# An antibody Fv against a fungal Arf-GAP domain

The binder covered a patch of an Arf-GAP domain-containing protein from Fungi incertae sedis, made up of a cysteine-containing loop, an adjoining strand and nearby helices and loops. All structures and binding outcomes here were computed rather than measured.

Target sequence: MSERQSKSVQDRHERMLNEIVKQPGNEHCADCGSKNPRWASYSLGVFLCIRCAGIHRKMGTHISKVKSITMDQWTSEQIEVSSAK

Starting Fv: VH: EVQLQESGPSLVKPSQTLSLTCSVTGDIEFVGRISWIRKFPGNKLEYMGYIGVDGVTYYHPSLKSRISITRDTSKNQYYLQLNSVTTEDTATYYCASGGLAVWGAGTTVTVSS VL: DIVLTQSPATLSVTPGDSVSLSCRASQSVRMLLHWYQQKSHESPRLLIKYALARLSGIPSRFSGSGSGTDFTLSINSVETEDFGMYFCQQRNSRPYTFGGGTKLEIK

Numbering runs sequentially along each chain. Each trial was compared with the baseline, the best design up to that point.

## CDR-H2, CDR-L2 and their neighbours

Trial 1 mutated heavy-chain valine 31 to serine and aspartate 54 to leucine, and light-chain tyrosine 50 to alanine and arginine 91 to phenylalanine. Asp54 had hydrogen-bonded to target His28 and Tyr50 to target Asp31, while the other two lacked stable contacts. Predicted binding fell sharply. No reliable pose emerged, possibly because both hydrogen-bonding side chains were gone.

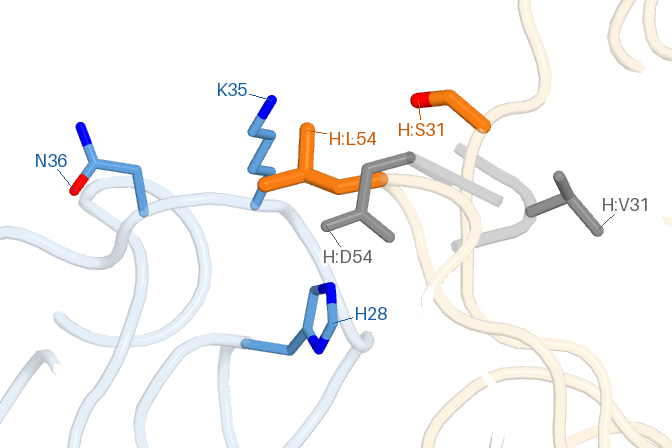
Heavy-chain aspartate 54 to leucine and valine 31 to serine, overlaid on the baseline near target His28 and Lys35, with old side chains gray, new ones orange and target residues blue. Only one of the repeated predictions is pictured each time, with dashes for its possible hydrogen bonds; the text counts only contacts that most of the models share.

Trial 2 changed heavy-chain aspartate 54 to tyrosine, and light-chain arginine 30 to alanine, tyrosine 50 to valine and alanine 53 to serine. Besides the contacts above, Arg30 had bonded to the target Gly45 backbone, and Ala53 had rested against target Met59 and Ile63. The model expected greatly diminished binding. It could not place the binder with confidence, and no single mutation could be blamed.

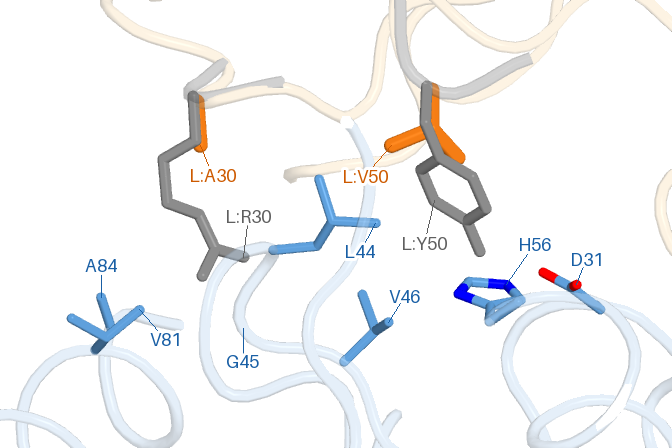
Light-chain tyrosine 50 to valine and arginine 30 to alanine, overlaid on the baseline near target Asp31, Leu44 and Gly45.

Trial 3 paired heavy-chain glycine 52 to lysine with light-chain leucine 52 to tyrosine. The glycine had no lasting contact, and the leucine lay against target Ile63. The complex was likely far looser than the baseline. Its pose was uncertain, and either long lysine or bulky tyrosine may have crowded the interface.

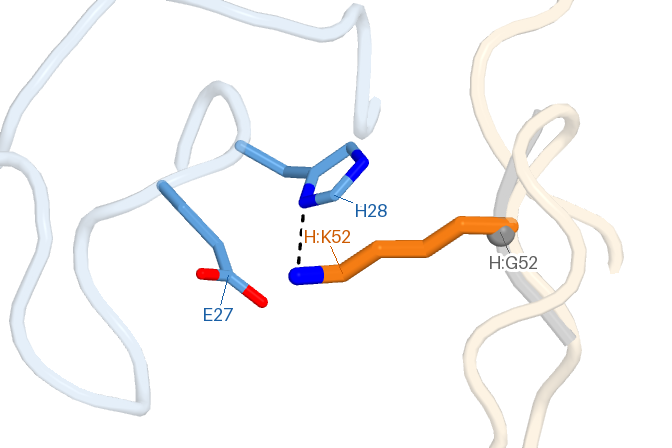
Heavy-chain glycine 52 to lysine near target Glu27 and His28.

## The light-chain face

Trial 4 changed light-chain arginine 91 to serine and arginine 94 to tyrosine. Arg91 had no stable contact, and Arg94 only grazed target Pro24 and Gly25. The binder gained predicted affinity and became the baseline. Tyr94 settled against Gly25, whose exposed backbone suits a flat ring, while Ser91 stayed clear of the target. Either that packing or the reduced positive charge may have helped.

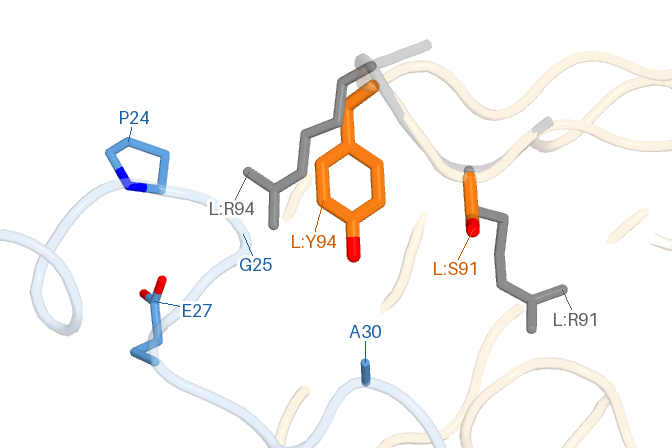
Light-chain arginine 94 to tyrosine and arginine 91 to serine near target Pro24 and Gly25.

Trial 5 mutated light-chain leucine 52 to histidine, at the contact with target Ile63. Predicted binding went down. His52 found no lasting partner, and light-chain Arg30 lost its backbone hydrogen bond, by then made with target Leu44. A polar ring probably matched the nonpolar isoleucine less well than leucine had.

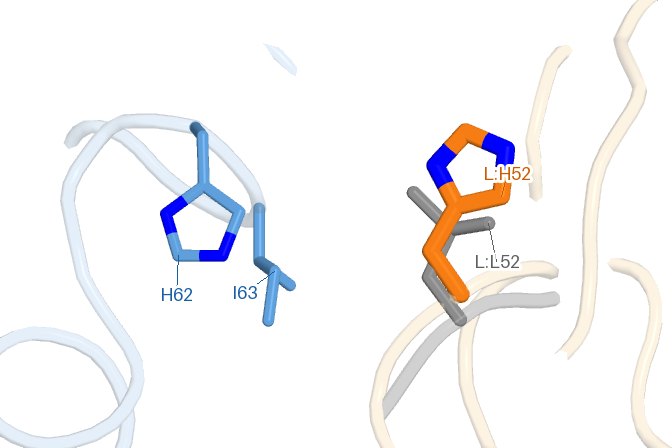
Light-chain leucine 52 to histidine near target His62 and Ile63.

Trial 6 changed light-chain leucine 32 to phenylalanine, where the leucine had leaned on target Val46. The model expected diminished binding. Phe32 reached both Val46 and Leu44, but light-chain Arg30 lost its bond to Leu44 and light-chain Tyr94 left target Gly25. The larger ring seemingly made its contact at its neighbours' expense.

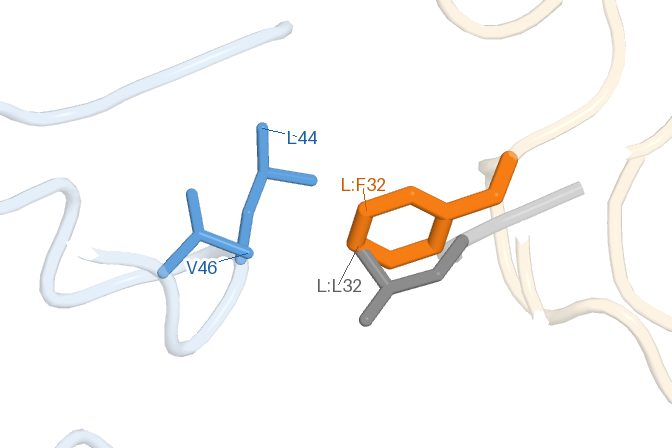
Light-chain leucine 32 to phenylalanine beside target Leu44 and Val46.

## Along the target's His28 to Lys35 loop

Trial 7 mutated heavy-chain valine 31 to methionine, glycine 32 to asparagine, arginine 33 to serine and aspartate 54 to tyrosine. Val31 and Gly32 had brushed target Cys32, Arg33 had lain against target Gly33, and Asp54 had bonded to target His28. The complex was likely much looser. No dependable pose remained, perhaps because so much of the surface facing this loop changed together.

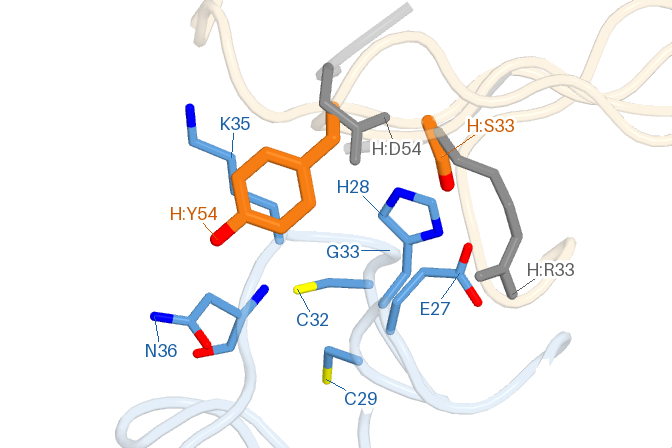
Heavy-chain arginine 33 to serine and aspartate 54 to tyrosine, overlaid on the baseline near target His28, Cys32 and Gly33.

Trial 8 combined heavy-chain aspartate 54 to tyrosine with light-chain leucine 32 to serine, residues that had contacted target His28 and Val46, respectively. The binder showed a large loss of predicted affinity. The model could not settle on a placement, plausibly because a polar contact and a hydrophobic one were disturbed at once.

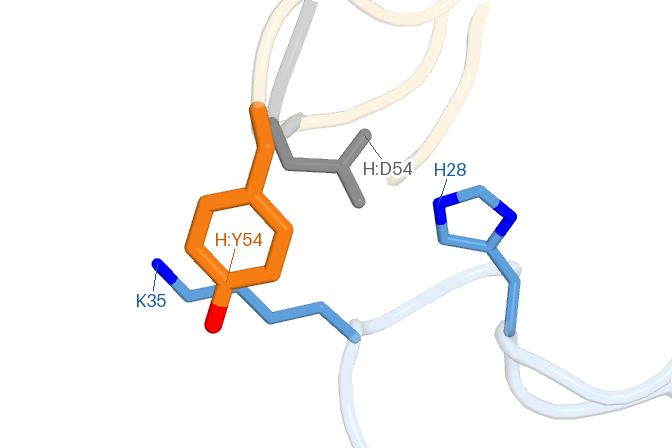
Heavy-chain aspartate 54 to tyrosine, overlaid on the baseline near target His28 and Lys35.

Trial 9 changed heavy-chain glycine 98 to lysine, at a position skimming target Asp31, Cys32 and Gly33. Predicted binding stayed about level, and the baseline was kept. Lys98 came near the like charge of target Arg51. Heavy-chain Asp54 replaced Val53 against target Lys35, and heavy-chain Val56 reached target His28, which may have offset the repulsion.

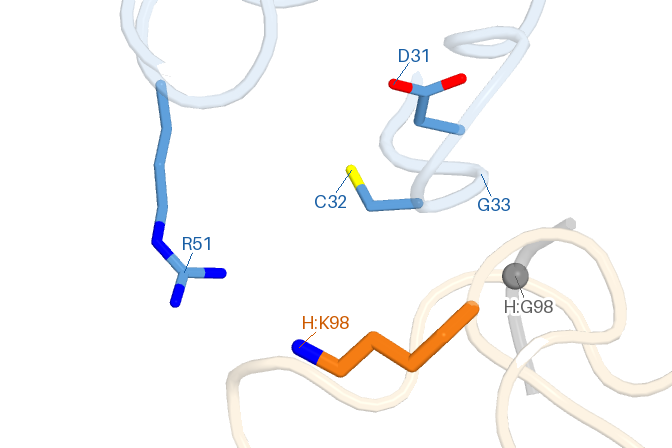
Heavy-chain glycine 98 to lysine near target Asp31 and Arg51.

Trial 10 mutated heavy-chain phenylalanine 30 to tyrosine, tyrosine 50 to isoleucine and glycine 98 to aspartate, plus light-chain tyrosine 50 to serine. Phe30 had rested on target Arg51, and the other heavy-chain residues had lightly touched the loop. The light-chain tyrosine had spanned target Asp31, Leu44 and His56. The model expected far weaker binding. The pose was unresolved, possibly because serine was too short to bridge those residues.

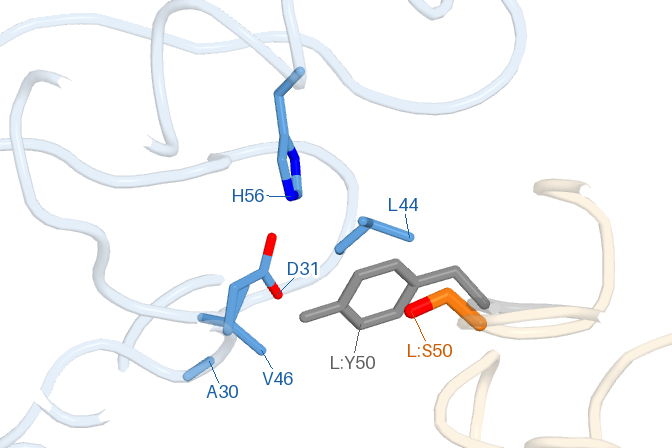
Light-chain tyrosine 50 to serine, overlaid on the baseline near target Asp31, Leu44 and His56.

Trial 11 changed heavy-chain glycine 52 to threonine, where the glycine had only just reached target His28. The complex was likely tighter, and this became the baseline. Thr52 nestled against His28, heavy-chain Asp54 formed a salt bridge with target Lys35, and heavy-chain Arg33 bonded to the target Ala30 backbone. Heavy-chain Val53 and light-chain Tyr94 lost their packing. A compact side chain probably filled a gap and steadied the nearby polar contacts.

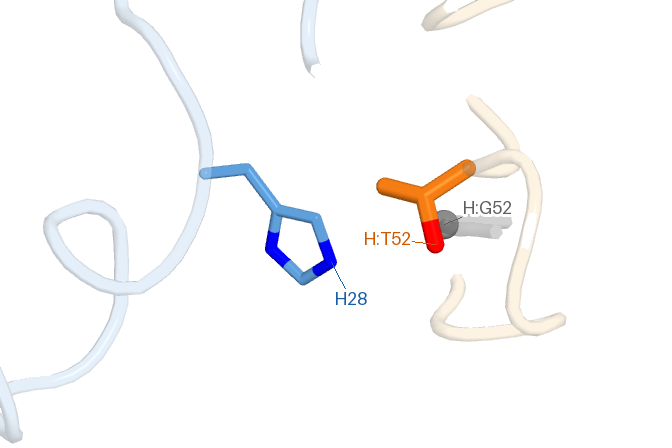
Heavy-chain glycine 52 to threonine beside target His28.

## The interface centre and rim

Trial 12 paired heavy-chain phenylalanine 30 to serine with light-chain methionine 31 to leucine, residues that had lain against target Arg51 and Leu44, respectively. Predicted affinity was on a par with the baseline, which stayed. Leu31 kept the hydrophobic contact while Ser30 merely grazed Arg51, suggesting the ring had contributed little.

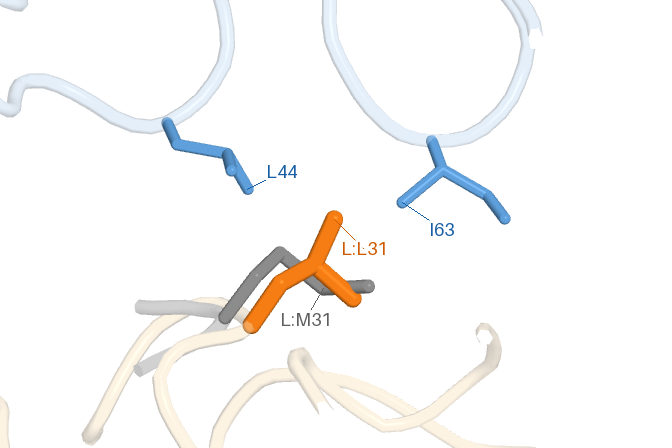
Light-chain methionine 31 to leucine near target Leu44 and Ile63.

Trial 13 repeated both mutations and added heavy-chain glycine 99 to serine and light-chain asparagine 92 to leucine. Gly99 had shared a backbone hydrogen bond with target Asp31, and Asn92 had no stable contact. Predicted binding went up, and all four mutations were carried forward. Ser99 kept the bond and also pressed against Asp31, while Leu92 brushed target Lys85. Light-chain Tyr50 traded packing against Asp31 for target Met59. Comparison with trial 12 pointed to the added pair, without separating them.

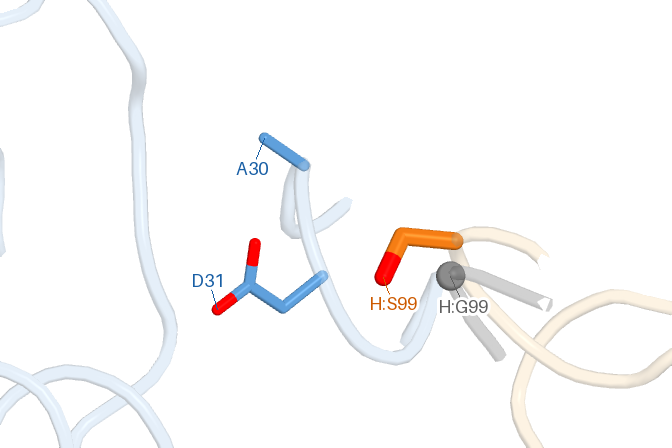
Heavy-chain glycine 99 to serine near target Ala30 and Asp31.

Trial 14 changed heavy-chain valine 56 to threonine and light-chain leucine 55 to methionine. Val56 had touched target His28, and Leu55 had no lasting partner. The model expected essentially unaltered binding, so the baseline stood. Threonine, shaped much like valine, kept the contact, and Met55 remained unengaged.

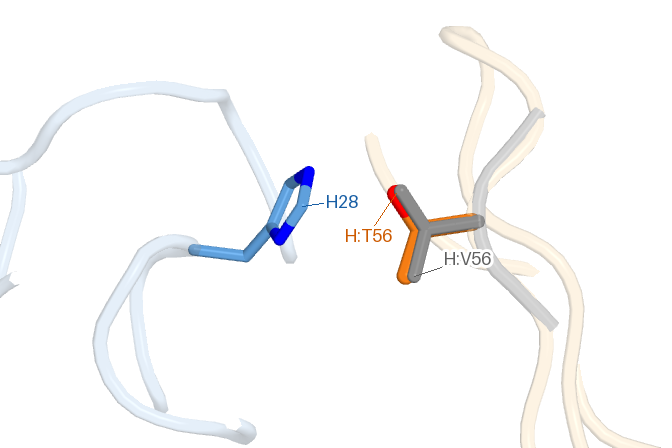
Heavy-chain valine 56 to threonine beside target His28.

Trial 15 mutated heavy-chain serine 99 to histidine and light-chain arginine 30 to aspartate. These had bonded to the backbones of target Asp31 and Leu44, respectively. The complex was likely far looser. His99 added a hydrogen bond to Asp31, but Asp30 lost touch with the target. Short, acidic aspartate could not donate arginine's hydrogen bond, a plausible cause, though the histidine may have contributed.

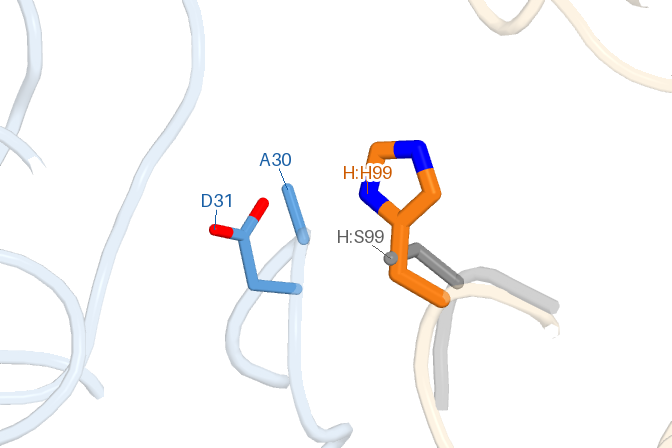
Heavy-chain serine 99 to histidine near target Ala30 and Asp31.

Trial 16 changed heavy-chain aspartate 27 to tyrosine and arginine 33 to asparagine, and light-chain leucine 52 and leucine 92 to tryptophan. Arg33 had bonded to the backbones of target Cys29, Ala30 and Cys32, and Leu52 had contacted target Ile63. Asp27 and Leu92 had skimmed target Arg51 and Lys85. The binder lost much of its predicted affinity. Asn33 made none of those bonds, and the salt bridge from light-chain Lys49 to target Asp31 vanished. Both tryptophans lay against the target but apparently could not compensate.

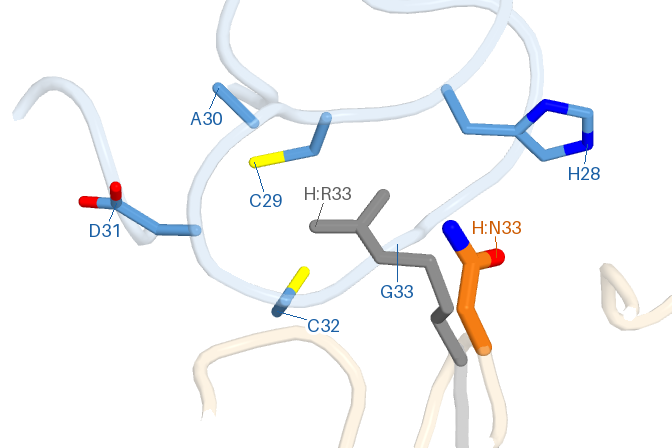
Heavy-chain arginine 33 to asparagine near target Cys29, Ala30 and Cys32.

## The interface as a whole

The best design came from trial 13 and included the mutations of trials 4 and 11. It was predicted to bind far better than the start, with moderate confidence in its interface.

Final Fv: VH: EVQLQESGPSLVKPSQTLSLTCSVTGDIESVGRISWIRKFPGNKLEYMGYITVDGVTYYHPSLKSRISITRDTSKNQYYLQLNSVTTEDTATYYCASGSLAVWGAGTTVTVSS VL: DIVLTQSPATLSVTPGDSVSLSCRASQSVRLLLHWYQQKSHESPRLLIKYALARLSGIPSRFSGSGSGTDFTLSINSVETEDFGMYFCQQSLSYPYTFGGGTKLEIK

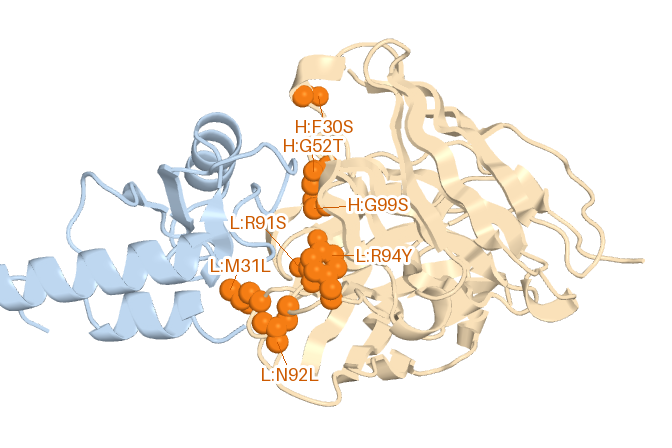
The final complex, with the target pale blue, the binder pale orange and side chains that differ from the start as orange spheres.

The predictions favoured polar partners along the target loop. Heavy-chain Arg33 supplied a long donor for its backbone, acidic Asp54 met target His28 and Lys35, and compact Thr52 and Val56 flanked His28. Target Asp31 was held by small heavy-chain Ser99, basic light-chain Lys49 and aromatic light-chain Tyr50.

On the other side, the predictions favoured aliphatic light-chain residues: Leu31 against target Leu44, Leu32 against Val46, and Leu52 and Ala53 against Ile63. Light-chain Arg30 added a hydrogen bond to the Leu44 backbone.

The changes to avoid were rings at light-chain positions 32 and 52, and replacement of heavy-chain Arg33 or Asp54 or light-chain Arg30 or Tyr50. Those last four were only ever mutated alongside other residues, so their individual importance remained an inference.